Mutations at the interface of a nanobody with a Xanthomonadales HPt domain

The starting design is a nanobody (VHH) modelled against a largely helical surface of an HPt domain-containing protein from Xanthomonadales. All structures and outcomes described here are computed, not measured by experiment.

Target sequence: MMGAETDPRELEFQAQIEALRRHFIQELPARRAALVAAWAECADGGDEAPWLRLRDVAHKLSGSAPNYGLDVVGEVARGLDRLLSGRTPCRERAAADGTVTRLTAALDEAIVTT

Starting nanobody: QVQLVESGGGLVQAGGSLRLSCTASGRTDNIGIFAWFRQAPGKERDRVSAILWNGPGTWYHDSVKGRFTISRDNAKNTVYLQMNSLKPEDTAVYYCAASSLFGYSADGDYAYWGQGTQVTVSS

This is the structural model for those sequences.
Amino acid sequence: MMGAETDPRELEFQAQIEALRRHFIQELPARRAALVAAWAECADGGDEAPWLRLRDVAHKLSGSAPNYGLDVVGEVARGLDRLLSGRTPCRERAAADGTVTRLTAALDEAIVTT
Amino acid sequence: QVQLVESGGGLVQAGGSLRLSCTASGRTDNIGIFAWFRQAPGKERDRVSAILWNGPGTWYHDSVKGRFTISRDNAKNTVYLQMNSLKPEDTAVYYCAASSLFGYSADGDYAYWGQGTQVTVSS
Repeated sequence: MMGAETDPRELEFQAQIEALRRHFIQELPARRAALVAAWAECADGGDEAPWLRLRDVAHKLSGSAPNYGLDVVGEVARGLDRLLSGRTPCRERAAADGTVTRLTAALDEAIVTT
Repeated sequence: QVQLVESGGGLVQAGGSLRLSCTASGRTDNIGIFAWFRQAPGKERDRVSAILWNGPGTWYHDSVKGRFTISRDNAKNTVYLQMNSLKPEDTAVYYCAASSLFGYSADGDYAYWGQGTQVTVSS
């Protein structure tokens, strides 16, 4: 970031970029909470809705995190999204648990490095 | 892997107009900013305009304010530069560039570049 630039329009443009970055980081705890809440409701042979909510959290993170430099979040979220999608989506807790744990850890790391 | 393809350049008389287009394809989810640059013969490449992909912000170089308008169509992954009241000093190769929000710096390199399109304004 060039901190010595004095063009008022460039400063305004950078401020809007920083606001977008800040908003995304500030929303990460809520996305982590949604992930954990959906995961807690997922059950083998149980309702489909919590599995779809889990997939939705993963899908949205995979599409947004790379733009903000959160590549590990993005990559793990993409893996979880794929696991929960398609013709034979995973609906077994044991098979998804490792990926959910990795995504939660990646989110924790991103939240701490503010 | 992002590809940027420009179109719309050409030869125009002074006072005329051109509209440039830049279409992005491939893995575009990490793009937050598009910009137009230009490079005239013997000159350094300069940023002409920039636009946030997911917000209202735009930026214009002073030499083009009031004459050029940057815009976007998110559904088509396309950014436009409407160039009005063209002058001979606007003659340059125009490049589309894109970057993530993470890597943005006013002086920094953009991650992705098009091949460029020639704009020639005759007097």

Numbering is sequential along each chain and follows no antibody scheme. The binder gathers I33 of CDR1, A50, L52 and W59 of CDR2, and Y104 of CDR3 around a hydrophobic patch formed by target F13 and I17. Nearby, target E10 forms a salt bridge with binder R47 and a hydrogen bond with Y104. At a second patch, binder L101 and F102 rest against target Y68, while their backbones and that of binder G32 hydrogen-bond to target N67. Each variant is made from the incumbent, the best design so far, and compared with it.

Variant 1 changes N to D at position 30 and G to L at position 32. Given these mutations, the model expects greatly diminished binding. Residue 30 trades packing against target P66 for a backbone hydrogen bond to N67. The leucine touches target N67 and Y68 but lacks the glycine's backbone bond, and binder L101 loses its hold on N67. A side chain at 32 may crowd this polar network.

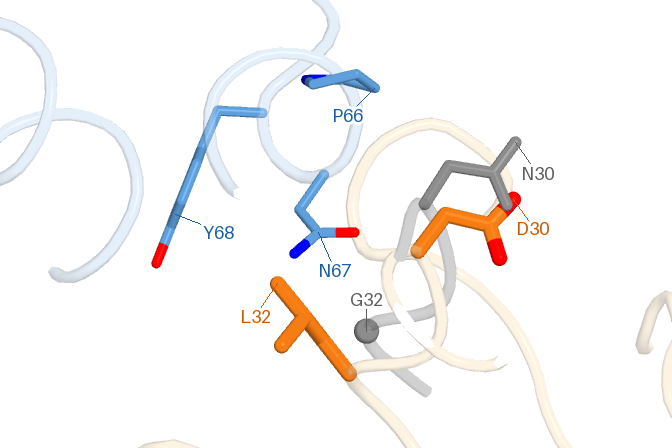
G to L at 32 and N to D at 30, with old side chains gray, new ones orange, and target P66, N67 and Y68 blue. In every panel, a dashed line is a polar contact in that particular model; the text goes by what most predictions agree on, which may be fewer bonds.

Variant 2 combines G to L at position 32 with L to I at position 52. With both in place, predicted binding is weaker than for the incumbent. The isoleucine keeps the old contacts and adds target L20. Binder L32 again gives up the bond to target N67, and binder L101 again loses contacts there, which points to the shared leucine as a likely cause.

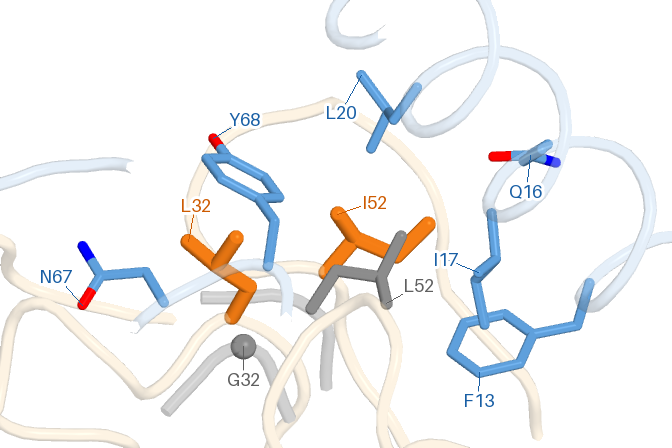
L to I at 52 and G to L at 32, with target F13, L20, N67 and Y68.

Variant 3 changes L to M at position 52 and W to T at position 59. The prediction places it below the incumbent. Methionine extends the packing to target L20, but threonine retains only target F13, losing the tryptophan's hydrogen bond to D7 and its contact with R9 and E10. The small side chain probably covers too little of this helix.

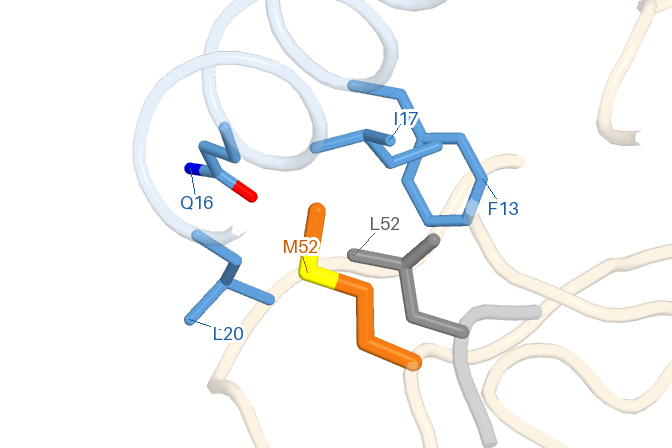
L to M at 52, with target F13, Q16, I17 and L20.

Variant 4 changes I to L at position 31, A to S at position 106 and D to G at position 107. The model expects reduced binding. Residue 106 leaves target E10, while 31 and 107 remain marginal to the interface. Hydrogen bonds from binder G57 and W59 to target Q16 and D7 also disappear, suggesting a shift in how the nanobody sits.

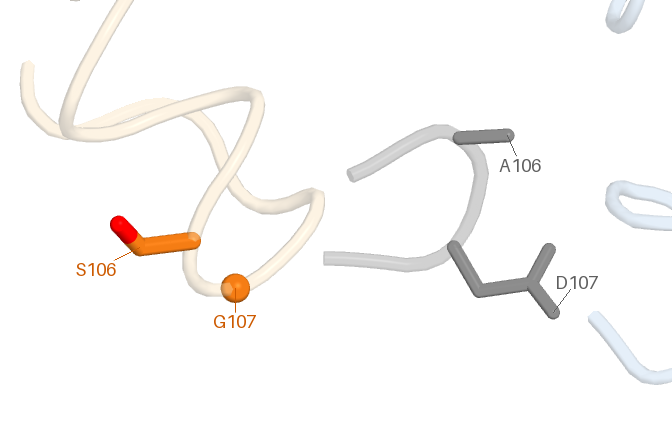
A to S at 106 and D to G at 107, with the old binder overlaid on the new pose.

Variant 5 changes N to S at position 30 and L to I at positions 52 and 101. With these in place, modelled binding is stronger, and this becomes the incumbent. Residue 101 now packs against target R21 instead of L20 and keeps its backbone bonds. Residue 52 has the same partners, and residue 30 loosens from target P66. The β-branched isoleucines may fit better, but no mutation can be credited alone.

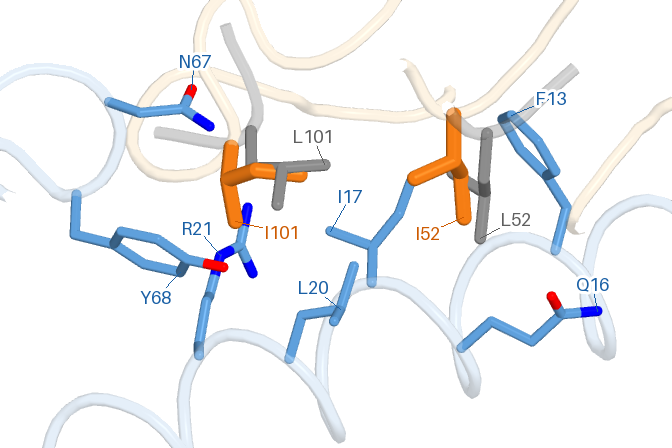
L to I at 101 and 52, with target F13, I17, L20, R21 and N67.

Variant 6 changes S to P at position 30, A to L at position 50 and S to N at position 100. The calculation ranks it far below the incumbent. Proline settles against target P66, and residues 50 and 100 keep their partners. However, binder F102 loses its backbone bond to target N67, and binder Y104 its bond to target E10. The added bulk plausibly displaces these neighbours.

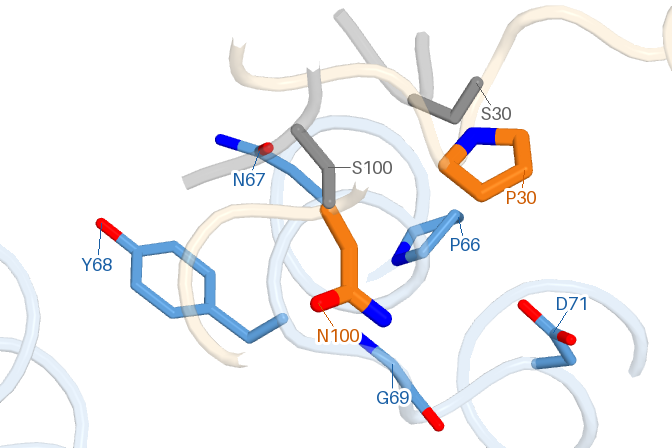
S to N at 100 and S to P at 30, with target P66, N67 and Y68.

Variant 7 changes D to N at position 29, I to L at position 101 and Y to I at position 104. Given these mutations, the model expects diminished binding. The tyrosine bonds to target E10 and R21 and covers F13 and I17, whereas isoleucine finds no lasting contact. New bonds from binder N29 to target N67 apparently fail to offset this loss and the reduced packing at 101.

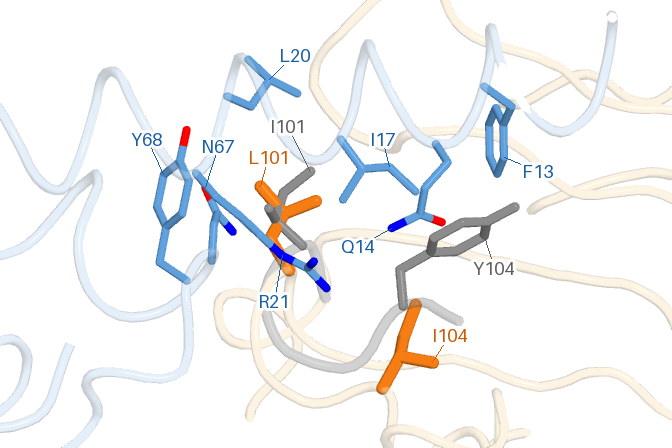
I to L at 101 and Y to I at 104, with target F13, I17, R21 and Y68.

Variant 8 changes S to A at position 30, I to Q at position 31 and Y to R at position 104. Predicted binding is much weaker than for the incumbent. Residues 30 and 31 remain peripheral, and arginine only grazes target Q14, forming no salt bridge with E10. A flexible, charged side chain seems a poor substitute for a ring over target F13 and I17.

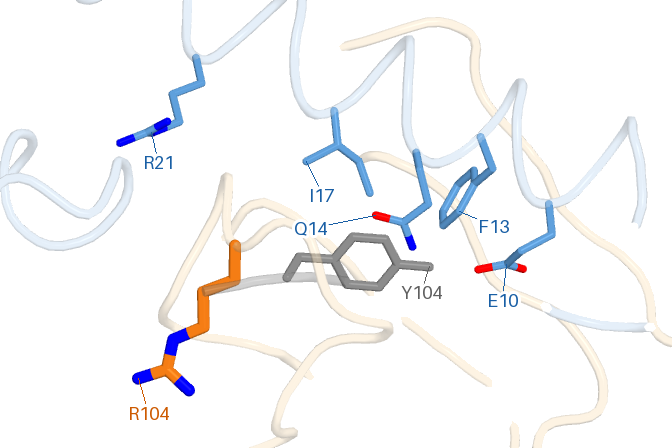
Y to R at 104, with target E10, F13, Q14 and I17.

Variant 9 changes S to R at position 30, I to W at position 101 and D to Y at position 107. The prediction places it far below the incumbent. Arginine gains a salt bridge with target D71, and residue 107 stays off the interface. Tryptophan still packs, but the backbone bonds from 101 to target R21 and N67 vanish, perhaps because the large ring holds the loop away.

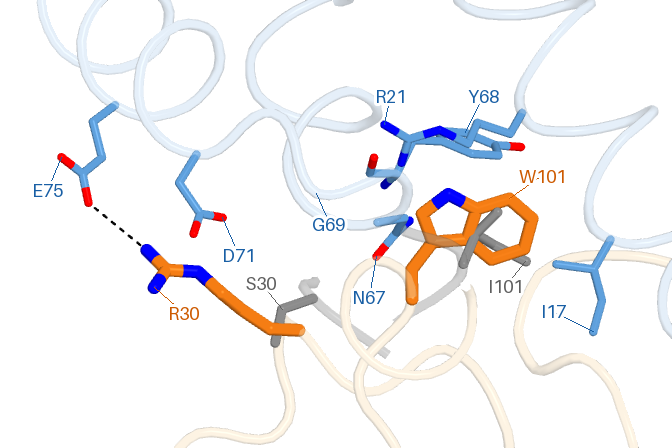
I to W at 101 and S to R at 30, with target R21, N67, Y68 and D71.

Variant 10 changes I to V at position 101, F to L at position 102 and D to L at position 107. The model expects poorer binding. Valine loses contact with target I17 and some backbone bonding, while residue 102 adds target R21 and 107 remains unengaged. Valine may be too short to span target I17 and Y68.

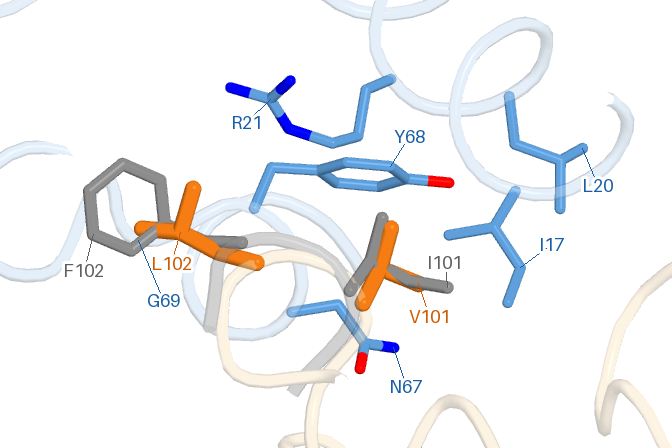
I to V at 101 and F to L at 102, with target I17, R21, N67 and Y68.

Variant 11 changes I to N at position 31, G to Q at position 32 and T to Y at position 58. With these in place, computed binding is much weaker. Residues 31 and 58 hardly meet the target before or after. Glutamine leans on target N67 without the glycine's backbone bond, consistent with a need for glycine's small size or conformational freedom.

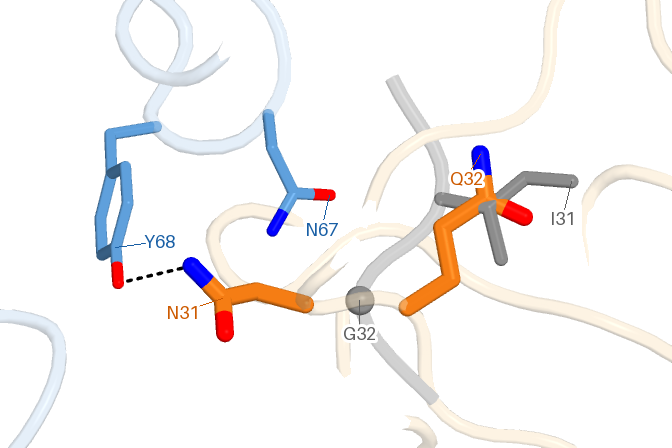
G to Q at 32 and I to N at 31, with target N67 and Y68.

Variant 12 changes D to G at position 29, F to A at position 102 and S to L at position 105. The calculation places it above the incumbent, which it replaces. Where serine has no stable contact, leucine lies against target I17, E18 and R21. Alanine gives up target G69 but keeps Y68 and the backbone bond to N67, and residue 29 releases target P66. The new packing may help, although its effect is not isolated.

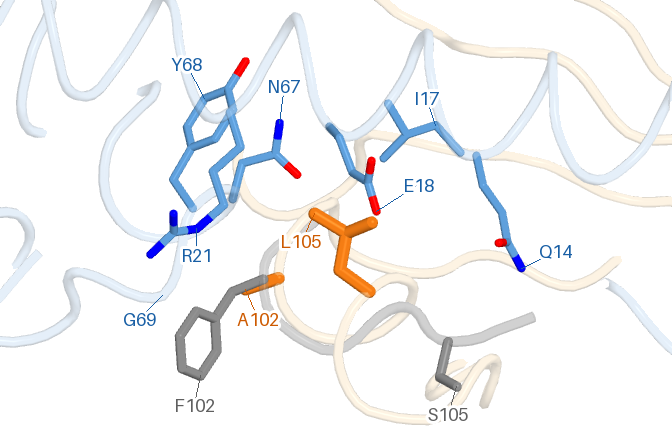
F to A at 102 and S to L at 105, with target I17, E18, R21 and Y68.

Variant 13 changes G to N at position 29 and Y to W at position 104. Given this pair, the model expects essentially unaltered binding. Asparagine adds hydrogen bonds to target S62 and N67. Tryptophan keeps target F13 and I17 and adds Q14, but loses the bond to E10, which binder W59 picks up. Another aromatic ring thus appears tolerable, at least alongside binder N29.

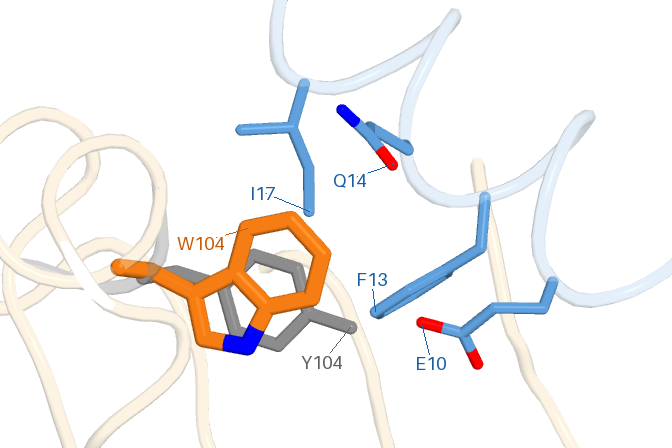
Y to W at 104, with target E10, F13, Q14 and I17.

Variant 14 changes G to D at position 29 and L to P at position 105. Predicted binding is about the same, and the incumbent stays. Proline loses all the leucine's contacts, while aspartate meets target G63 and binder G57 regains its bond to target Q16. Either these gains compensate, or the leucine contributes less than its contacts suggest.

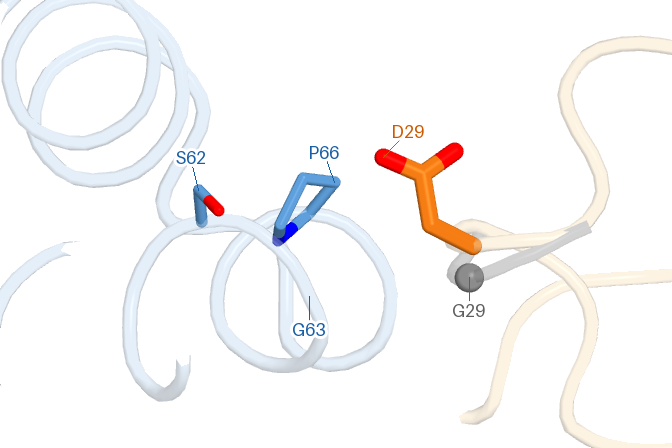
G to D at 29, with target S62, G63 and P66.

Variant 15 changes I to V at position 31, W to F at position 59 and A to L at position 102. The prediction ranks it far below the incumbent. Phenylalanine preserves the packing but has no indole NH to bond with target D7. Leucine adds contact with target N67, while binder G32 loses its bond there and binder I33 leaves target F13 and I17. Disruption at either patch could be responsible.

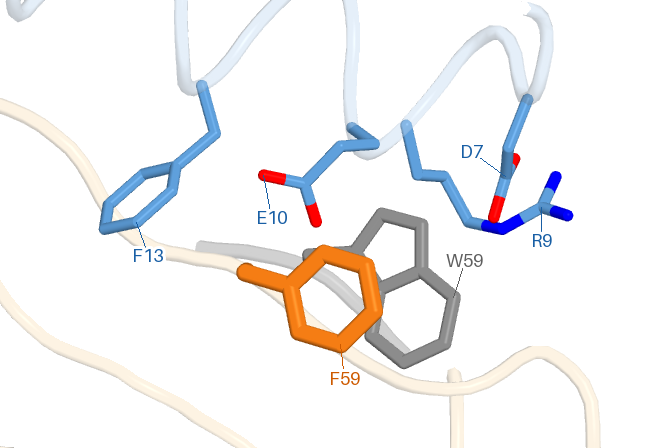
W to F at 59, with target D7, R9, E10 and F13.

Variant 16 changes R to Y at position 27, P to L at position 56 and L to V at position 105. The model expects sharply diminished binding. In the incumbent, binder R27 sits near the like-charged target R78 but also forms a salt bridge with E75; tyrosine instead touches target P66. Valine retains only target R21. Residue 56 loses little contact, though removing proline might loosen CDR2.

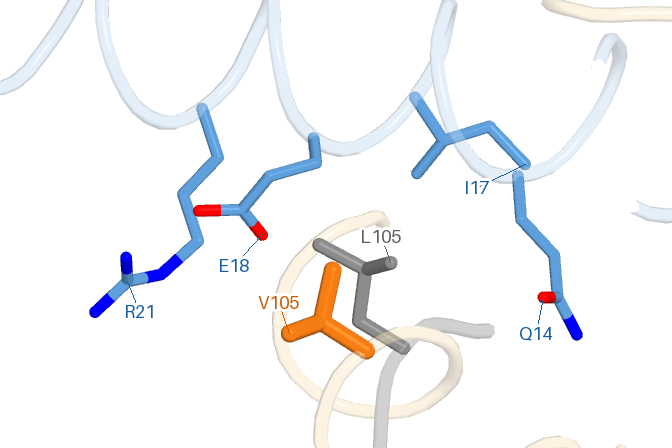
L to V at 105, with target Q14, I17, E18 and R21.

Variant 17 changes I to V at position 31 and S to I at position 99. With both in place, predicted binding is stronger, and they are carried forward. Residue 31 still only brushes target N67, and residue 99 has no stable target contact in either form. The contacts do not explain this gain.

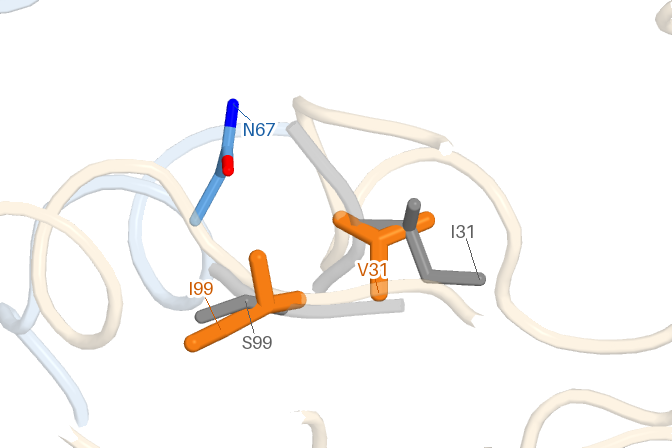
I to V at 31 and S to I at 99, with target N67.

Variant 18 changes A to W at position 50, G to F at position 57 and W to K at position 59. The calculation places it far below the incumbent. Phenylalanine reaches target F13, but residues 50 and 59 both disengage, removing the contacts from 59 to target D7, R9, E10 and F13. Aromatic rings at nearby positions apparently cannot stand in for binder W59.

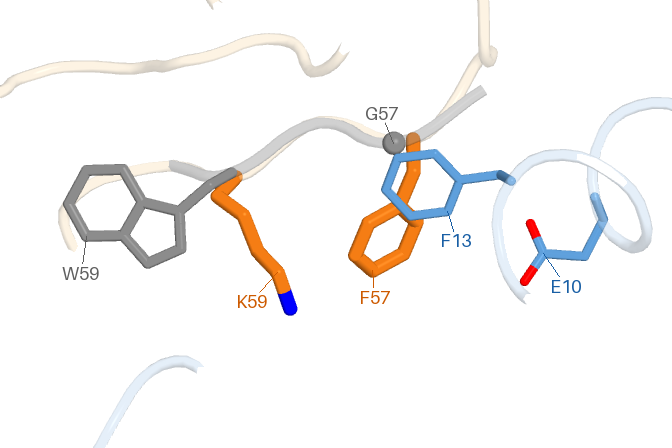
W to K at 59 and G to F at 57, with target E10 and F13 and the old binder overlaid on the new pose.

Variant 19 changes G to D at position 32 and I to M at position 52. Given these mutations, the model expects reduced binding. Methionine keeps the same partners. Aspartate hydrogen-bonds to target N67 in place of the glycine backbone, but binder I101 loses its backbone bonds to that residue. Once more, a side chain at 32 seems to disturb this network.

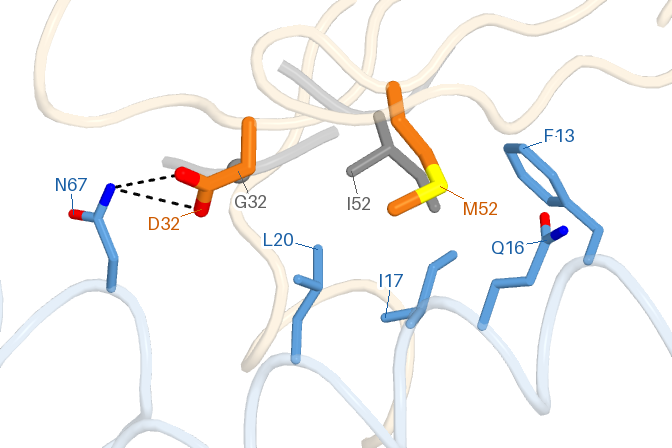
I to M at 52 and G to D at 32, with target F13, I17, L20 and N67.

The best design overall is variant 17, which is predicted to bind far better than the start and has a confidently modelled interface. It carries S30, I52 and I101 from variant 5, G29, A102 and L105 from variant 12, and its own V31 and I99.

Final nanobody: QVQLVESGGGLVQAGGSLRLSCTASGRTGSVGIFAWFRQAPGKERDRVSAIIWNGPGTWYHDSVKGRFTISRDNAKNTVYLQMNSLKPEDTAVYYCAAISIAGYLADGDYAYWGQGTQVTVSS

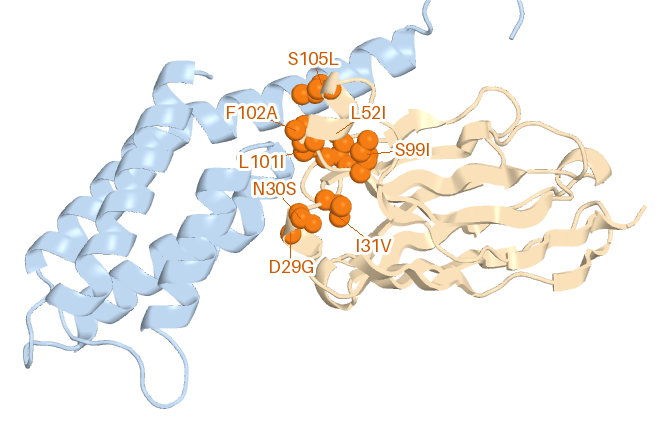
The final complex, with the target pale blue, the binder pale orange and side chains that differ from the start as orange spheres.

Because every variant combines mutations, the preferences of single positions are inferences. Around target F13 and I17, the predictions favor hydrophobic cover from binder I33, a small A50 and an aliphatic residue such as isoleucine at 52. They also favor aromatic side chains that can hydrogen-bond at the acidic edge of this patch: tryptophan at 59, reaching target D7, and tyrosine at 104, joining binder R47 at target E10. Tryptophan appears acceptable at 104, but every variant that replaces W59 or removes the ring at 104 ranks lower.

Around target N67 and Y68, the predictions favor a close approach of the binder's backbone, with glycine at 32, serine at 100, isoleucine at 101 and alanine at 102. Positions 29 and 105 appear more permissive. The changes to avoid here are a side chain at 32 and a much larger or a shorter one at 101, since new contacts seem not to repay the loss of these residues' backbone hydrogen bonds to target N67.